Editing a minibinder against an archaeal protein

The target was a pyridoxamine 5'-phosphate oxidase N-terminal domain-containing protein from Archaea.

Target sequence: MEVEMSEEIKQMLDENIVYLATSTTEGKPNVVPVGLAHAISDEEVLIVDVLFKKTRRNLEENPQVAISFTDVKRLESYQLKGKAKIFKNGEIFEKAFDIMRKKAEKRKESLGEIENPEISERARRISEMHKRLRPKAAVLITIEEIYSHIPKGVERR

Starting binder: SRDDEKGEIAAQMIFIGIDKMAQLFLSGKLTKEFLESFKSYTQSVKKFLDPDFYKDLIKLIDDLM

Folding the sequences together gives this model.
Amino acid sequence: MEVEMSEEIKQMLDENIVYLATSTTEGKPNVVPVGLAHAISDEEVLIVDVLFKKTRRNLEENPQVAISFTDVKRLESYQLKGKAKIFKNGEIFEKAFDIMRKKAEKRKESLGEIENPEISERARRISEMHKRLRPKAAVLITIEEIYSHIPKGVERR
Amino acid sequence: SRDDEKGEIAAQMIFIGIDKMAQLFLSGKLTKEFLESFKSYTQSVKKFLDPDFYKDLIKLIDDLM
């Protein structure tokens, strides 16, 4: 069954903390928050493996995953289920790295325009820490199921 | 000896905290109190980080502190 993420879901993936659920083949679950999740199509979400450990071992063993996020401002929550593939190089990996790089560059430009020297220095140090944390892999999730809680009387696609 | 699950959650929270500090800074809401809380948190969970696997992260949080 094919599903399509709405533009609102894609925006919420960018704006909110996303939790990634993985498991062993025996079904022992693991859940972590992730630093980057981005829709690259109506049915595909890219996640970067920067600091995964147990999550990475589970992904190598079992491709079945779920991601969840909640947008408190909209009072909406979602669970997206699908299958993951790991890319350590190639076009998908480079796309994930490019997305991460562009996000970091935008933050650096914004930080450079702030006039408070003490806060600007701390923000610059924060930006440098992000640059040192490079992805080891891209995780491409093909979404198969979307579950949502949407305010009464409205359903999104 | 190390708890992979505690270490991985700690690493993800540190990474997200760094991103949150950047967002608070851009919105003008970053406080010294938040920065000190982040420093305290990273110090308290550092022991759960596998020192070989997370060596680059450990160096980064040491440089921050």
């Amino acid at each position: 069954m094919e599903v399509e993420m709405s533009e609102e879901i894609k925006q919420m993936l960018d704006e909110n903390i996303v939790y990634l659920a993985t498991s062993t083949t025996e079904g022992k679950p693991n859940v972590v928050p992730v630093g980057l999740a981005h829709a690259i199509s109506d049915e595909e979400v890219l996640i970067v493996d920067v600091l995964f450990k147990k999550t990475r071992r589970n992904l190598e063993e079992n491709p079945q995953v779920a991601i969840s996020f909640t947008d408190v401002k909209r009072l909406e929550s979602y669970q997206l289920k699908g299958k993951a593939k790991i890319f350590k190089n190639g076009e998908i990996f480079e796309k994930a790295f490019d997305i991460m790089r562009k996000k970091a560059e935008k933050r650096k430009e914004s930080l450079g325009e702030i006039e408070n020297p003490e806060i600007s220095e701390r923000a610059r140090r924060i930006s440098e820490m992000h640059k040192r944390l490079r992805p080891k892999a891209a995780v491409l999730i093909t979404i198969e199921e979307i579950y949502s809680h949407i305010p009464k009387g409205v359903e999104r696609r | 000896s190390r708890d992979d699950e505690k270490g991985e959650i700690a690493a993800q929270m540190i990474f997200i905290g760094i991103d949150k500090m950047a967002q608070l800074f851009l919105s003008g809401k970053l406080t010294k109190e938040f920065l000190e809380s982040f420093k305290s948190y990273t110090q308290s969970v550092k022991k759960f980080l596998d020192p070989d696997f997370y060596k680059d992260l450990i160096k980064l949080i040491d440089d921050l502190m």

Nothing was measured at the bench; all structures and outcomes here were computed.

Round 1 changed the binder's aspartate 4 to tyrosine, glutamine 12 to phenylalanine and phenylalanine 25 to arginine. On the target, the aspartate had paired with Lys53 and Arg57, the glutamine had touched Pro33 and Phe52, and the ring had lain among Leu111, Ile114 and Ile119. The variant underperformed the start in silico. In a shifted pose, the new arginine sat near target Arg122, probably trading hydrophobic packing for repulsion.

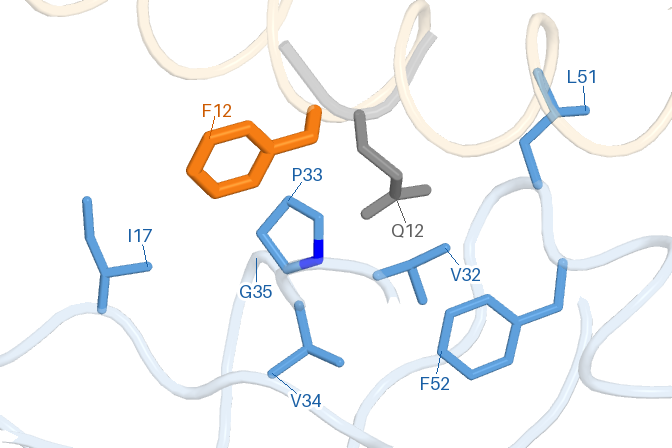
Glutamine 12 to phenylalanine near target Pro33 and Val34, with the old side chain gray, the new orange and target residues blue. Each close-up shows one of several predicted models, with close polar atoms joined by dashes; a bond that most other predictions lack is treated as absent in the text.

Round 2 returned to the start and changed aspartate 4 to glutamate, glutamate 8 to tyrosine and isoleucine 16 to tryptophan. Binder Glu8 had hydrogen-bonded to target Asn30, Thr55 and the backbone from Lys53 to Thr55; the isoleucine had touched target Ile17, Pro33 and Val34. The set was predicted to be strongly deleterious. No reliable pose emerged, perhaps because large rings disrupted both sites.

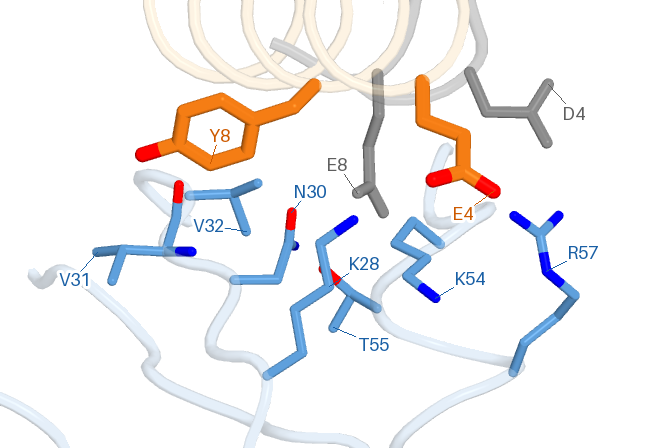
Glutamate 8 to tyrosine and aspartate 4 to glutamate, overlaid on the earlier pose near target Asn30 and Thr55.

Round 3 changed aspartate 4 to glutamate and glutamate 8 to glutamine, both beside target Lys53. The pair underperformed in silico. Its placement was uncertain, suggesting that a neutral amide could not replace a carboxylate in accepting several hydrogen bonds.

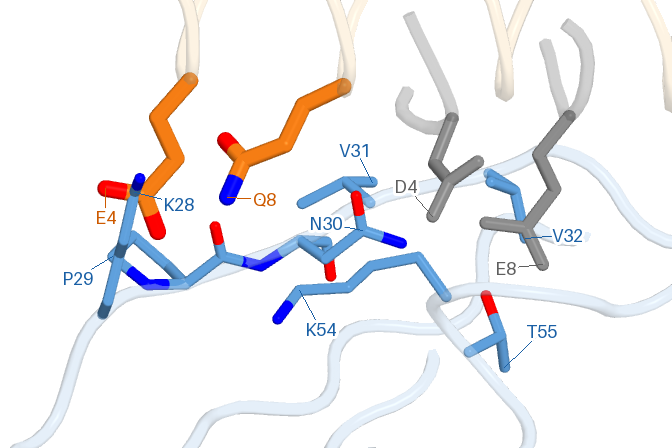
Glutamate 8 to glutamine and aspartate 4 to glutamate, overlaid on the earlier pose near target Lys54 and Thr55.

Round 4 changed isoleucine 16 to asparagine, beside target Pro33, and leucine 60 to tyrosine, against target Met129, Arg132 and Leu133. The predicted effect was severely deleterious. The binder could not be placed reliably; polar groups may have suited these hydrophobic contacts poorly.

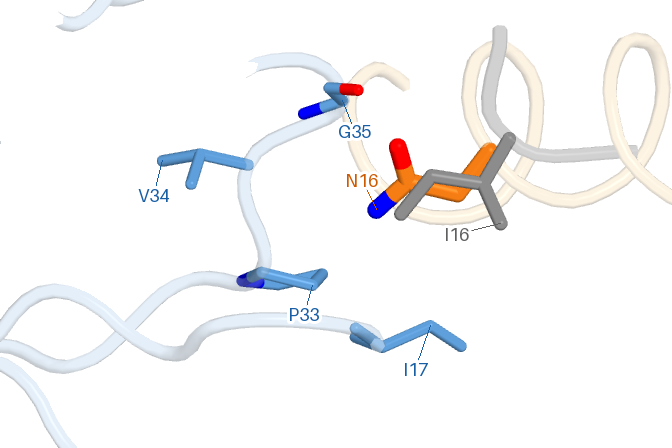
Isoleucine 16 to asparagine near target Ile17, Pro33 and Val34.

Round 5 changed phenylalanine 25 to tyrosine, leucine 26 to tyrosine and phenylalanine 53 to leucine. The first two had shared target Leu111, and the third had touched target Phe52 and Lys53. The edits were predicted to be neutral and were not kept. Binder Tyr26 gained hydrogen bonds, including one to target Ser127, possibly offsetting reduced packing at the other two positions.

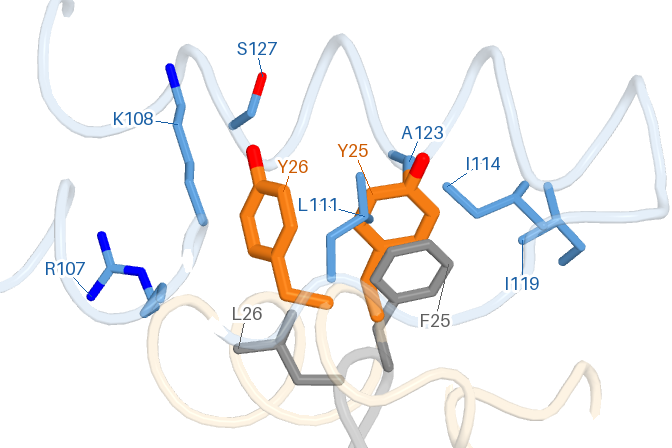
Leucine 26 to tyrosine and phenylalanine 25 to tyrosine near target Leu111 and Ser127.

Round 6 changed isoleucine 16 to threonine, at the target's Pro33 patch, and lysine 32 to arginine, at a salt bridge with target Glu118. This variant underperformed in silico. The pose moved, the bridge vanished and the threonine reached only target Ile17, so either edit could have contributed.

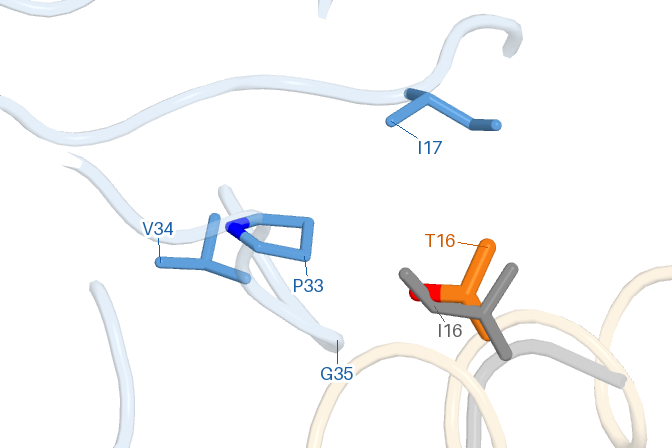
Isoleucine 16 to threonine near target Ile17 and Pro33.

Round 7 changed glutamate 8 to leucine, phenylalanine 25 to aspartate and leucine 35 to arginine, whose target partners had included Thr55, Leu111 and Arg122, respectively. The combination was predicted to be deleterious. It gave no dependable pose, but lost hydrogen bonding and misplaced charges were plausible causes.

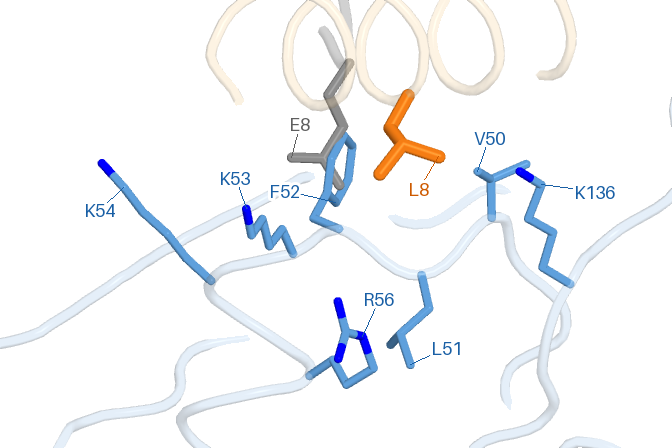
Glutamate 8 to leucine near target Phe52, Lys53 and Lys54.

Round 8 changed glutamine 12 to tyrosine, beside target Pro33, and aspartate 19 to serine, at a salt bridge with target Arg107. The computed effect was neutral, leaving the start as the running best. The tyrosine spread along target Val32 to Gly35 and the serine hydrogen-bonded to target His130, perhaps compensating for polar contacts lost as the pose shifted.

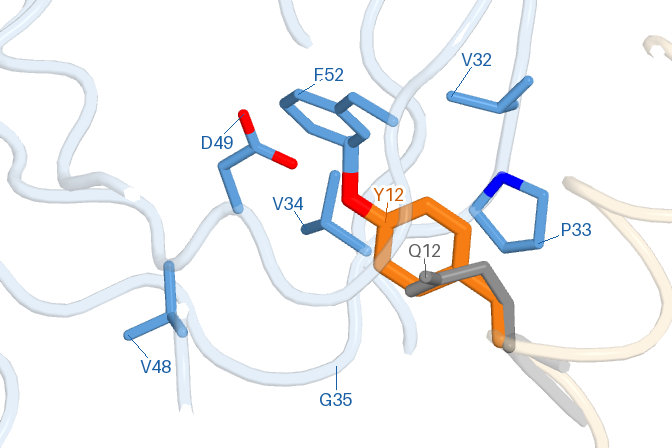
Glutamine 12 to tyrosine near target Val32, Pro33 and Phe52.

Round 9 changed glutamine 12 to isoleucine, leucine 26 to phenylalanine and leucine 60 to phenylalanine, which had touched target Pro33, Leu111 and Met129, respectively. Predicted to be neutral, the edits were dropped. All three new side chains found packing, but binder Glu8 lost its bond to target Asn30, so gains and losses may have cancelled.

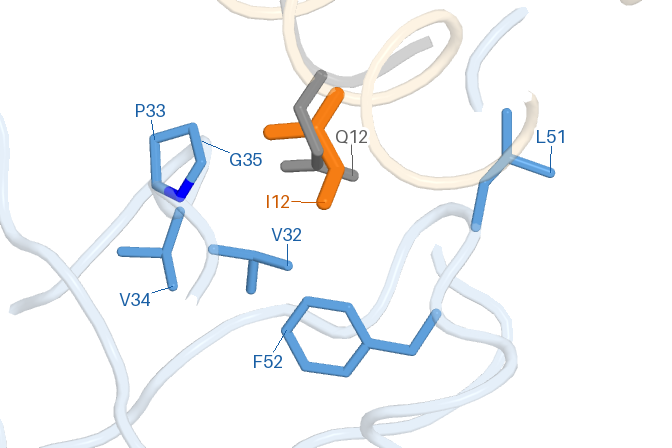
Glutamine 12 to isoleucine near target Pro33 and Phe52.

Round 10 changed aspartate 4 to tyrosine, isoleucine 18 to leucine and glutamine 23 to lysine. On the target, the aspartate had paired with Lys53 and Arg57, the isoleucine had rested on Ile126, Met129 and His130, and the glutamine had grazed Arg107. The variant greatly outperformed the start in silico and became the running best. In a shifted pose, binder Leu18 reached target Leu133, binder Gln12 bonded to the backbone of target Val50, and binder Phe25 met target Arg122 and Ile126. This reseating may explain the gain, though no single edit could be credited.

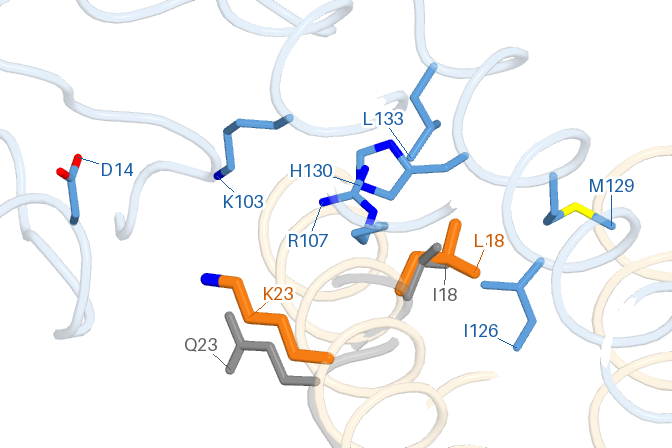
Isoleucine 18 to leucine and glutamine 23 to lysine near target Asp14, His130 and Leu133.

Round 11 changed phenylalanine 53 to valine and leucine 60 to serine. In the running best, the ring had covered target Met129, Arg132 and Leu133, and the leucine target Arg125, Ile126 and Met129. The pair underperformed heavily in silico. The valine made no lasting contact and the serine kept only target Met129, suggesting that both were too small to cover this helix.

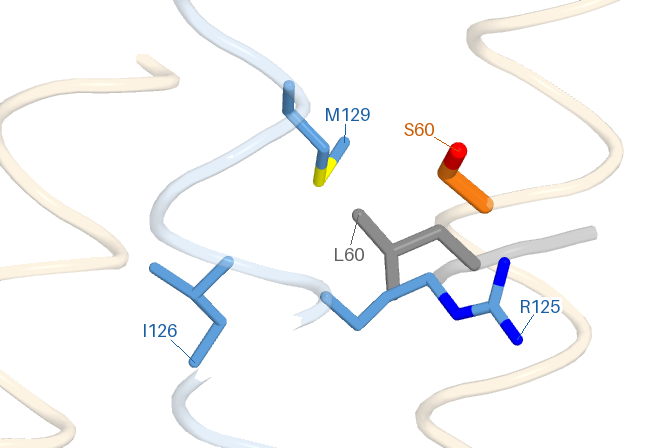
Leucine 60 to serine near target Arg125, Ile126 and Met129.

Round 12 changed leucine 18 to tyrosine, phenylalanine 53 to methionine and lysine 59 to glutamate. The first two had shared target Met129 and Leu133, while the lysine had skimmed target Arg125. The prediction was strongly deleterious. The tyrosine added contacts, but the methionine retained only target Arg132. Lost aromatic packing or crowding at binder position 18 might have been responsible.

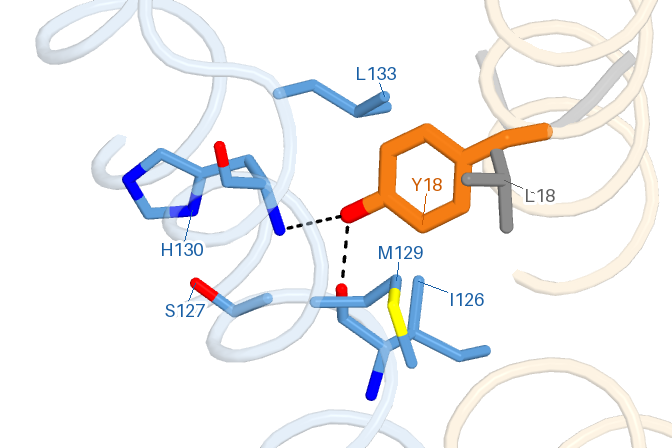
Leucine 18 to tyrosine near target Ile126, Met129 and His130.

Round 13 changed methionine 21 to arginine, lysine 23 to glycine and leucine 60 to glutamate. The methionine and leucine had both touched target Ile126, and the lysine had brushed target Asp14. In silico, the variant far underperformed the running best. No trustworthy pose remained; burying charges was probably costly, and glycine may have loosened the binder's helix.

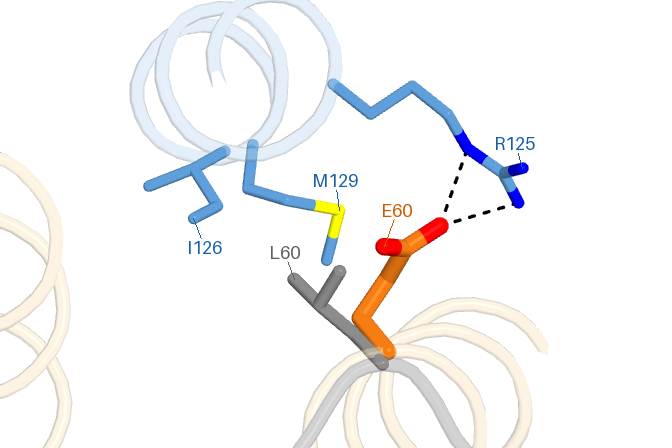
Leucine 60 to glutamate near target Arg125, Ile126 and Met129.

Round 14 changed phenylalanine 15 to asparagine and phenylalanine 25 to valine. The first ring had sat among target residues including Val50, Met100 and His130, the second against target Ile119, Arg122, Ala123 and Ile126. The pair was predicted to be beneficial and was carried forward. The asparagine hydrogen-bonded to target His130, while the valine kept its predecessor's partners except Ile119. A well-placed polar bond may have outweighed the lost bulk, although neither edit was tested alone.

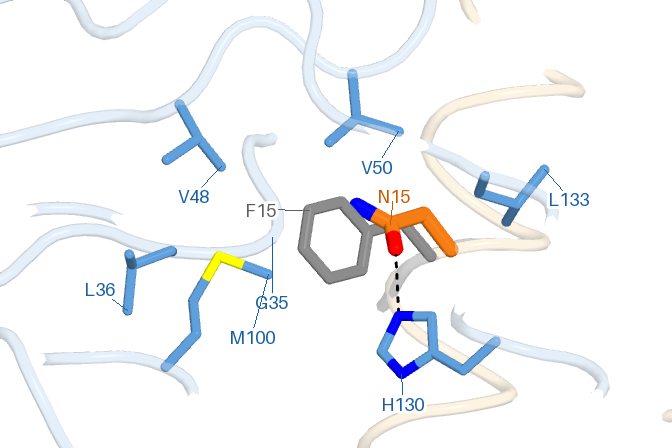
Phenylalanine 15 to asparagine near target Val50, His130 and Leu133.

Round 15 changed tyrosine 4 to glutamate and leucine 49 to methionine. The tyrosine had leaned on target Lys53 and Arg57; the leucine, in a loop, had no persistent target partner. The variant outperformed the running best in silico and replaced it. The glutamate formed a salt bridge with target Arg57, the likelier source of the gain because the methionine also lacked stable contact.

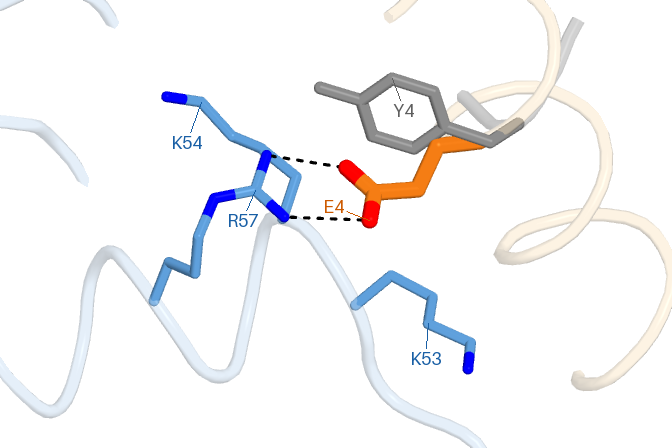
Tyrosine 4 to glutamate near target Lys53 and Arg57.

Round 16 changed asparagine 15 to threonine, isoleucine 16 to methionine and leucine 26 to tyrosine, whose target partners had included His130, Val34 and Leu111, respectively. These edits were predicted to be highly deleterious. The tyrosine preserved the leucine's contacts, but the threonine lost target His130, the methionine lost target Val34, and binder Gln12 let go of target Val50. Those losses probably mattered most.

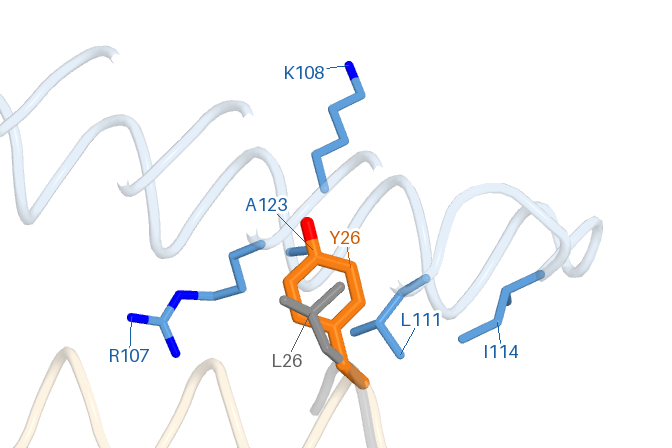
Leucine 26 to tyrosine near target Arg107, Leu111 and Ala123.

The best design overall came from round 15 and far outperformed the start in silico, with a confidently predicted interface. It differed from the start by carrying Glu4, Asn15, Leu18, Lys23, Val25 and Met49.

Final binder: SRDEEKGEIAAQMINIGLDKMAKLVLSGKLTKEFLESFKSYTQSVKKFMDPDFYKDLIKLIDDLM

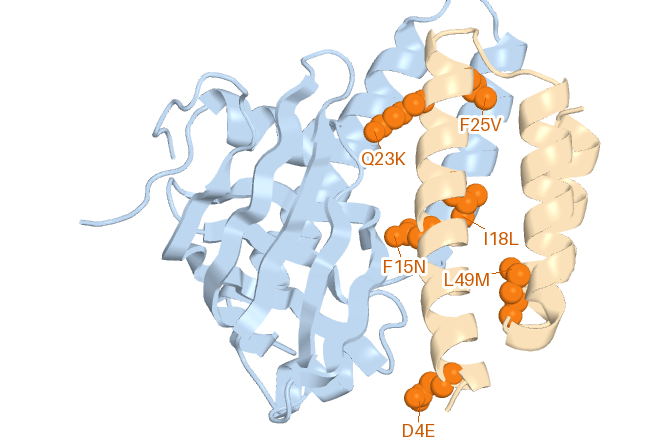
The final complex, with the target pale blue, the binder pale orange and side chains differing from the start as orange spheres.

The predictions favored a binder whose first helix placed Glu8 against target Asn30, Thr55 and the nearby backbone, with an acid at position 4 facing target Arg57. Further along, they favored Gln12 bonding to target Val50, Asn15 bonding to target His130, and Ile16 on target Pro33 and Val34. Every variant replacing binder Glu8 or Ile16 underperformed, though always alongside other edits, whereas positions 12 and 26 appeared more tolerant.

Against the target surface from Arg122 to Leu133, the predictions favored hydrophobic binder residues: Leu18, Met21 and Val25 from the first helix, and Phe53 and Leu60 from the third. They argued against charges at binder positions 21, 25 and 60, and against shrinking positions 53 and 60 together.